Researcher: The target is a low-complexity protein from Gammaproteobacteria: MTKPILHQNPLYQLLKAERVAEFNQRKARGEVKEGMLRGGDFRGLDLRELDADGLDLRDAYFRGADLRGVDFRNTQLEGASFCQAHFSGAFFPREISAEELRLSYDIGIRVRYNTR

The starting antibody Fv is: VH: QVQLVESGGGVVRPGRSLRLSCAASGFTLSKYFMNWVRQAPGKGLEWVAYISSDGGSKYYRDSVKGRFTISRDDSKNTLYLQMNSLRTEDTAVYYCARKLFIRNDDDLVGFAIDVWGLGTTVTVSS VL: DIVMTQSPLSLSVTPGEPASISCRSSQSLLDGDGDNALDWYLQKPGHSPQLLIYLASNRFSGVPDRFSGSGSGTEYTLKISRVEAEDVGVYYCMQNVGVKLTFGQGTKLEIK

The predicted pose of the binder on its target:
Amino acid sequence: MTKPILHQNPLYQLLKAERVAEFNQRKARGEVKEGMLRGGDFRGLDLRELDADGLDLRDAYFRGADLRGVDFRNTQLEGASFCQAHFSGAFFPREISAEELRLSYDIGIRVRYNTR
Amino acid sequence: QVQLVESGGGVVRPGRSLRLSCAASGFTLSKYFMNWVRQAPGKGLEWVAYISSDGGSKYYRDSVKGRFTISRDDSKNTLYLQMNSLRTEDTAVYYCARKLFIRNDDDLVGFAIDVWGLGTTVTVSS
Amino acid sequence: DIVMTQSPLSLSVTPGEPASISCRSSQSLLDGDGDNALDWYLQKPGHSPQLLIYLASNRFSGVPDRFSGSGSGTEYTLKISRVEAEDVGVYYCMQNVGVKLTFGQGTKLEIK
Repeated sequence: MTKPILHQNPLYQLLKAERVAEFNQRKARGEVKEGMLRGGDFRGLDLRELDADGLDLRDAYFRGADLRGVDFRNTQLEGASFCQAHFSGAFFPREISAEELRLSYDIGIRVRYNTR
Repeated sequence: QVQLVESGGGVVRPGRSLRLSCAASGFTLSKYFMNWVRQAPGKGLEWVAYISSDGGSKYYRDSVKGRFTISRDDSKNTLYLQMNSLRTEDTAVYYCARKLFIRNDDDLVGFAIDVWGLGTTVTVSS
Repeated sequence: DIVMTQSPLSLSVTPGEPASISCRSSQSLLDGDGDNALDWYLQKPGHSPQLLIYLASNRFSGVPDRFSGSGSGTEYTLKISRVEAEDVGVYYCMQNVGVKLTFGQGTKLEIK
């Protein structure tokens, strides 16, 4: 069982500080690189209004995070966990079934992609 | 001062209904996951129901599923438990309980029940 | 459902002496975040429960340092280094892996 990663890069640190608008601006300038957020600890953070398009959030941890309204449809989320996260109105990649997401919410499993 | 106060308990016959209320003060209920936990006379603690902070997810112990409904009215800062078709085994003190999102300097994150109400007694007898 | 089993169910302790309470689960309490999701509560006579320890070993705010928790997987222990009269009551372990919670049977601690 791996542990959440407290990344030291400045982009992760913006999200950790809940400075989502600033993160979005730097993302729009192309400053977010592959792996900067992967496996990261986002537990309990208010991440509403996050521009998640194209982000690599594989293996990330979202226990108790506020993800309401976030659009993850073009986000890499394989292996992420959403135990007791708030995601009303959020959109998820089609590879994540409703049942996978419910299990992740209920008991904290890492979501698996359905590649069919 | 953070406090939870339950009300609505009483003595009823089997098959009847009761509605428990839990008034929160000193904090904003809408930010917290809430639970009902009960304790039969001389027995241990038994989880009953859970509701998410936005009210979108509700879970129940199997023995009460279909009979009990947890709800919240955040405008009144109040949690509810509607108990229908009561049985003698539902006799207990009922506590509402707040689930705290804990974060410390080491970023240790977890949910734990930090605040329990005073309890309200439900007695179901013939 | 995860079954929680405490031992002993009753404990009589001389003031100033240590006490130890064990909690065993029917399956691992290692949650999806890599934490051992086991909490300890004390219910003093006539009162509602109060949190002592969360995530196996972390003391909740205001809990005296004579209380400590340890363990992982399926076996956990609560220790009181020196029992005081105010420690009388029933101790419960509780698993908190997901949304559904289960408690141990309780351990009644009394003063000799």

Modeller: All structures and binding outcomes here are computed, not measured.

Researcher: Numbering sequentially along the binder's heavy (HC) and light (LC) chains, the first round combines HC D54Y and LC D33Q. HC D54 hydrogen-bonds to target S88, while LC D33 touches target Y61 and salt-bridges R43 and R63. In which direction does the pair push binding?

Modeller: Sharply downward, in the prediction. The binder cannot be placed reliably, so its new contacts are unknown. Removing the charge between two arginines is a plausible cause, but either replacement could be responsible.

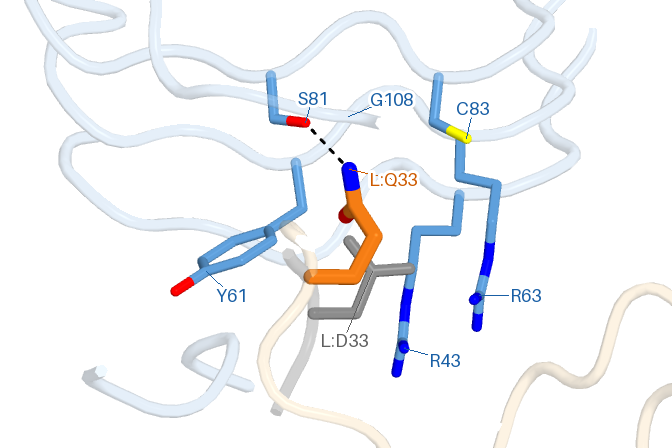
LC D33Q near target R43, Y61 and R63, with the old side chain gray, the new one orange and target residues blue. Here and below, any dashes link polar atoms that lie close in one sampled model; only those that persist from model to model count as bonds in the text.

Researcher: HC S53 hydrogen-bonds to target H86, and HC F101 rests against target R43, G44 and G64. Is HC S53A with HC F101Q worse at binding than the running best, still the starting design?

Modeller: Yes, it is predicted to be worse. HC A53 only grazes target H86. HC Q101 keeps target G44 and hydrogen-bonds to the G64 backbone, but leaves R43. Losing either the hydroxyl or the ring could account for this.

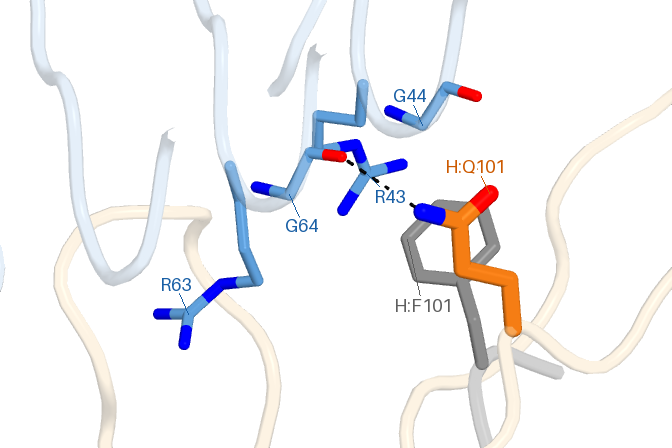
HC F101Q beside target R43, G44, R63 and G64.

Researcher: HC R103 sits near the like charge of target K16 and hydrogen-bonds to the R43 backbone. LC V99 contacts target Q84, Y105 and D106, pairing backbones with D106. What is the net effect of HC R103D with LC V99R?

Modeller: A large net loss in predicted binding, with no dependable structure. Arginine may be too bulky for the valine's place, though the two effects cannot be separated.

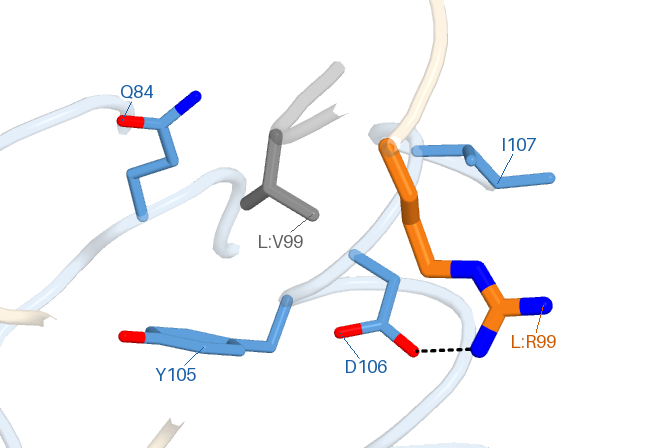
LC V99R beside target Q84, Y105 and D106.

Researcher: LC D31 salt-bridges target R63, and the LC G34 backbone hydrogen-bonds to target K3. What are LC D31P and LC G34D together likely to do?

Modeller: Likely diminish binding greatly, and the modelled placement is uncertain. Adding a proline while removing a glycine may distort the loop carrying LC D33 and D35.

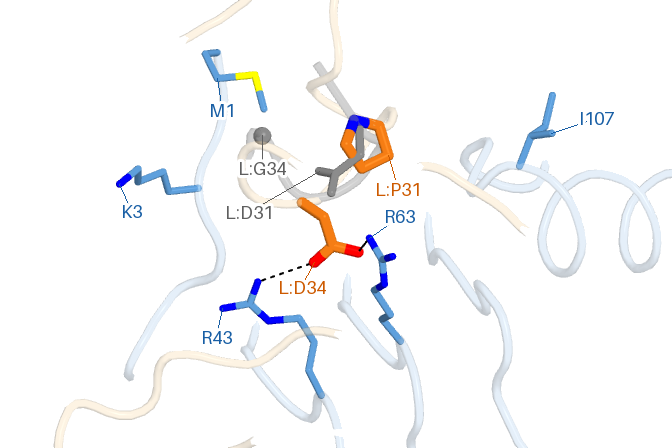
LC D31P and G34D with target K3, R43 and R63.

Researcher: HC V109 leans against target R43. Which way does HC V109P push binding?

Modeller: Nowhere; predicted binding stays about level, so the valine remains. The proline just brushes target D41 and R43, and HC D107 loses target L6, suggesting that close packing here matters little.

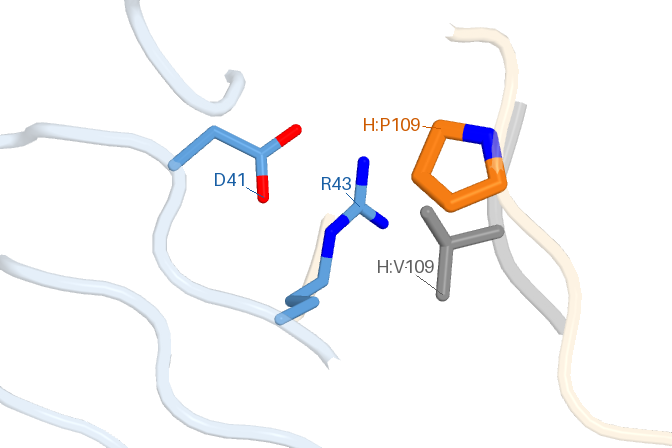
HC V109P near target D41 and R43.

Researcher: HC F33 lies against target Q84 and H86, while HC L108 has no stable target contact. Is HC F33L with HC L108S worse than the running best?

Modeller: No, it is predicted to bind far better and becomes the running best. HC L33 keeps only target Q84, and HC S108 has no lasting contact. HC D54 now packs against target S88 and LC D31 against target R63, although LC D35 loses its salt bridge to target K3. The smaller side chain at HC 33 may let its neighbours settle closer, or serine may suit the HC 108 loop better. Neither replacement can take sole credit.

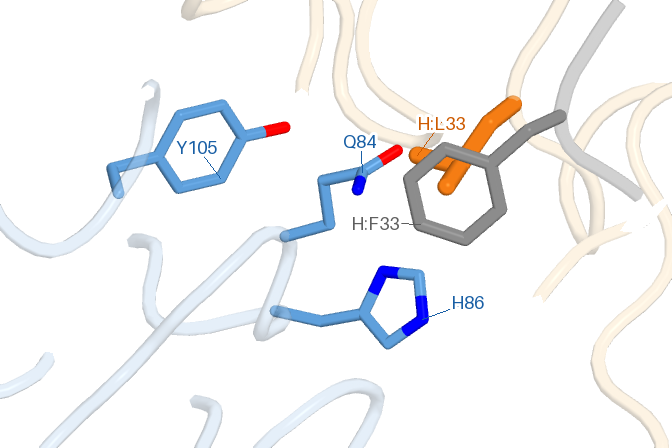
HC F33L beside target Q84, H86 and Y105.

Researcher: HC D54 packs and hydrogen-bonds with target S88, and HC V109 still touches target R43. What is the net effect of adding HC D54H and HC V109R?

Modeller: A net loss in computed binding. HC H54 scarcely reaches target S88, while the HC R109 backbone hydrogen-bonds to target R43. HC F101 loses target G64, and HC D107 its salt bridge to target K16. Extra positive charge may suit this arginine-rich patch poorly, but the lost S88 bond could also matter.

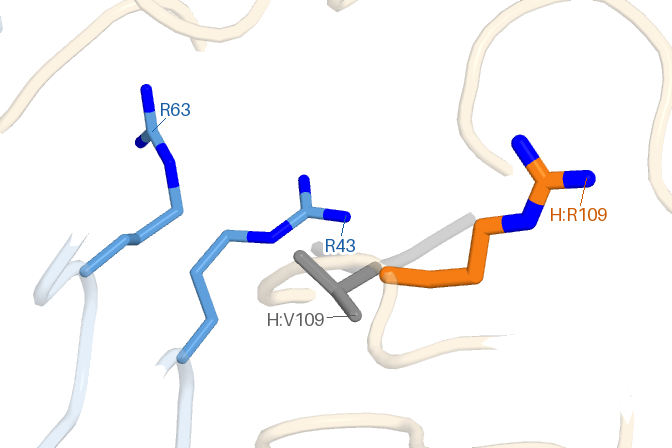
HC V109R near target R43 and R63.

Researcher: HC F101 covers target R43, G44 and G64. What's HC F101E alone likely to do?

Modeller: Likely diminish binding severely, according to the prediction. Glutamate retains only target G44. Glycines leave their backbone accessible to a flat ring, which probably explains why both glutamate and the earlier glutamine pack less widely.

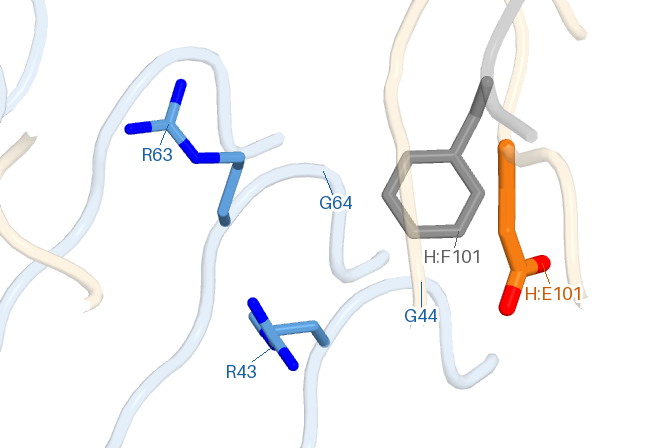
HC F101E among target R43, G44, R63 and G64.

Researcher: HC Y59 rests on target Y105 and D106. In which direction does HC Y59E push binding?

Modeller: Downward, as modelled. The aromatic packing disappears, and the glutamate lies near target D106, where the two negative charges probably repel. HC Y50 also stops packing against target Q84.

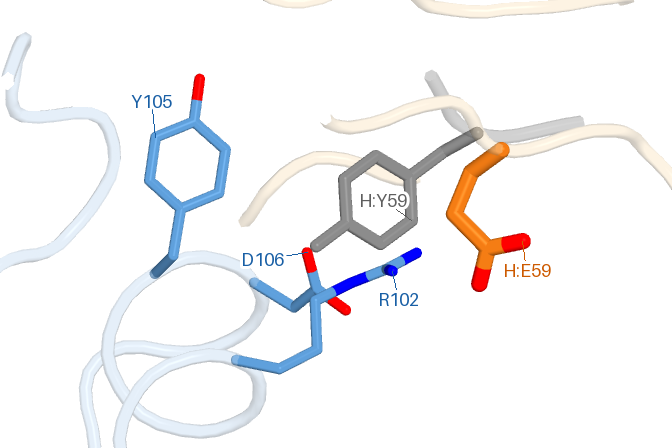
HC Y59E near target R102, Y105 and D106.

Researcher: HC Y32 has no persistent target contact, while LC D31 packs and forms a salt bridge with target R63. Is HC Y32F with LC D31N worse than the running best?

Modeller: No, their predicted binding is comparable, and neither replacement is kept. LC N31 only skims target M1 and R63, and HC F111 loses R63. This salt bridge seems dispensable, perhaps because LC D33 also pairs with that arginine.

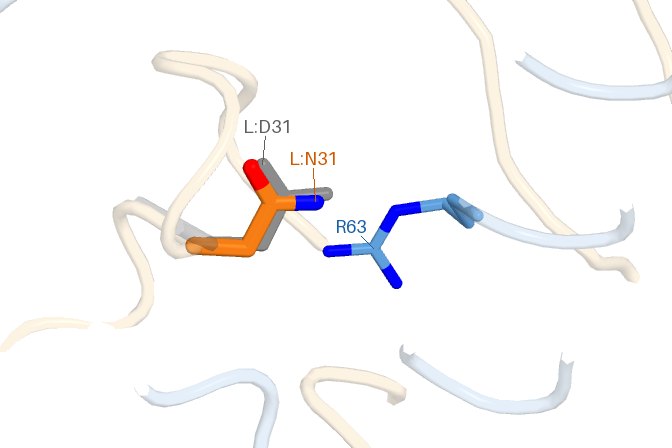
LC D31N beside target R63.

Researcher: LC D33 sits against target R43, Y61 and R63, salt-bridging both arginines. What is the net effect of LC D33E?

Modeller: A net loss in predicted binding. Glutamate keeps both bridges and adds target P4, while LC D31 stops packing against target R63. The contacts hardly explain the loss, though the longer side chain may strain the fit.

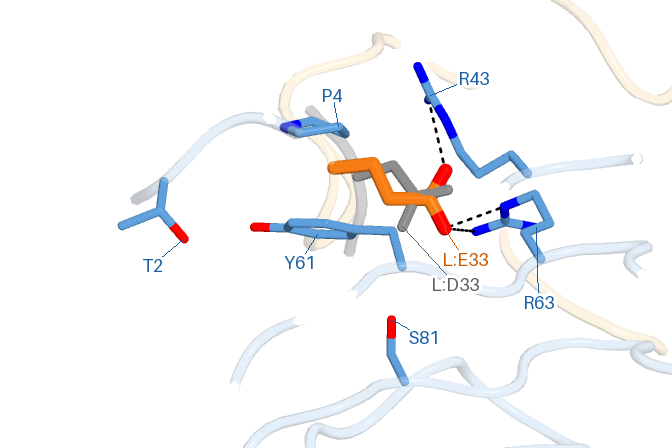
LC D33E with target P4, R43, Y61 and R63.

Researcher: HC S53 hydrogen-bonds to target H86. What's HC S53Y likely to do?

Modeller: Likely enhance binding, and on that prediction it joins the running best. The tyrosine lies against target H86 and hydrogen-bonds to the Q84 backbone. A ring with a farther-reaching hydroxyl apparently outweighs the packing lost between HC D54 and target S88, and between HC S57 and target Y105.

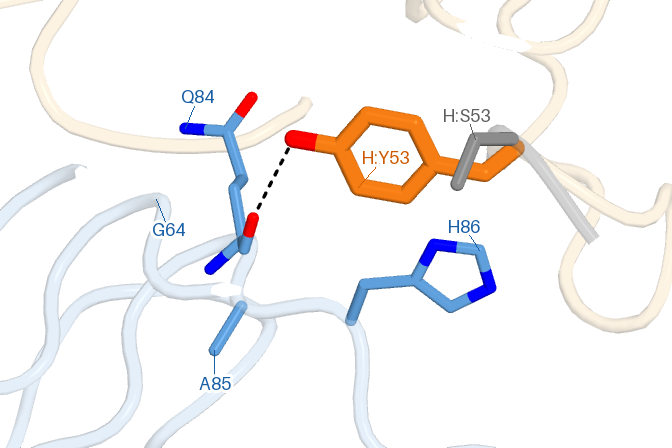
HC S53Y beside target Q84, A85 and H86.

Researcher: HC Y53 now holds target Q84 and H86, and HC R103 still bonds to the target R43 backbone near K16. Which way do HC Y53S and HC R103Y together push binding?

Modeller: Downward, by the computation. HC S53 regains its hydrogen bond to target H86, while HC Y103 touches target G44 and bonds to its backbone. Undoing the previous round could explain the loss, leaving the effect of HC R103Y unclear.

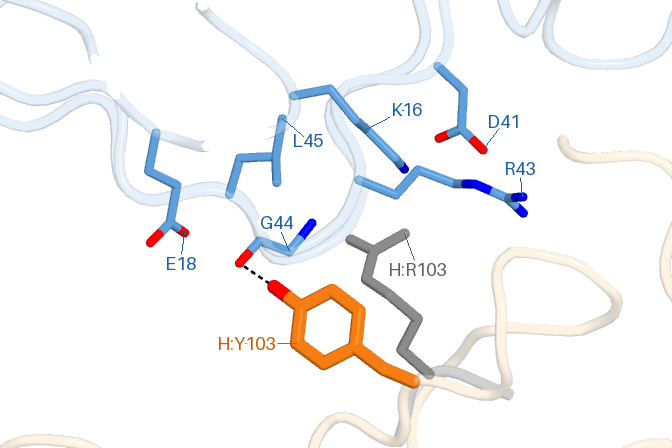
HC R103Y near target K16, R43 and G44.

Researcher: LC D31 salt-bridges target R63. Is LC D31N alone worse than the running best?

Modeller: No, they are predicted to be comparable, so the aspartate stays. The asparagine makes only glancing contact with target R63, while HC R103 gains a salt bridge to target D41 but approaches the like charge of R43. Again, charge at LC 31 appears optional.

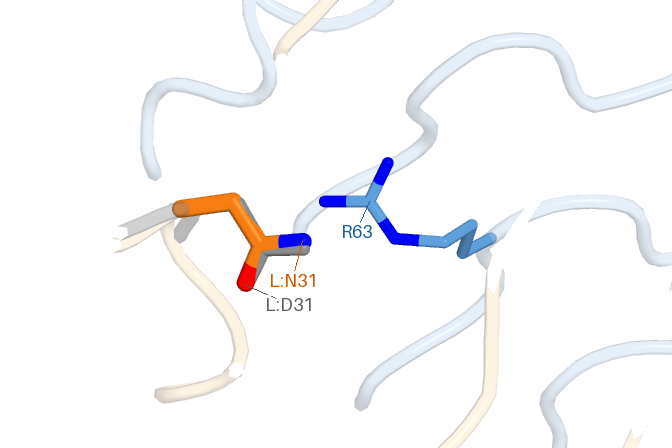
LC D31N with target R63.

Researcher: Which design ranks best overall?

Modeller: The one carrying HC F33L, S53Y and L108S, with a confidently modelled interface and far better predicted binding than the start: VH: QVQLVESGGGVVRPGRSLRLSCAASGFTLSKYLMNWVRQAPGKGLEWVAYISYDGGSKYYRDSVKGRFTISRDDSKNTLYLQMNSLRTEDTAVYYCARKLFIRNDDDSVGFAIDVWGLGTTVTVSS VL: DIVMTQSPLSLSVTPGEPASISCRSSQSLLDGDGDNALDWYLQKPGHSPQLLIYLASNRFSGVPDRFSGSGSGTEYTLKISRVEAEDVGVYYCMQNVGVKLTFGQGTKLEIK

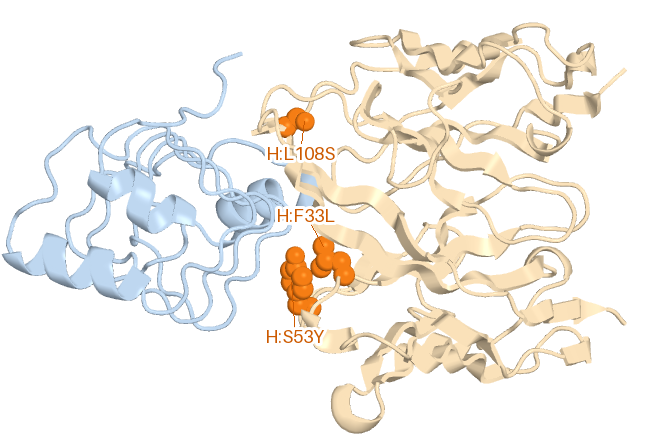
The whole final complex, with the target pale blue, the binder pale orange and side chains that differ from the start as orange spheres.

Researcher: What does this target want from a binder?

Modeller: The predictions favor aromatic rings at three places: HC F101 over target R43, G44, R63 and G64, HC Y53 at target Q84 and H86, and HC Y59 at target D106. They favor a short acid at LC 33, bridging target R43 and R63, and HC L33 together with S108. HC D54 and LC V99 keep their contacts, although no round isolates their value. LC 31 tolerates asparagine, and HC 109 proline.

They disfavor glutamate at HC 59, HC 101 and LC 33. On the weaker evidence of paired replacements, they also argue against large rings at HC 54, arginine at HC 109 or LC 99, and stiffening the loop around LC D33.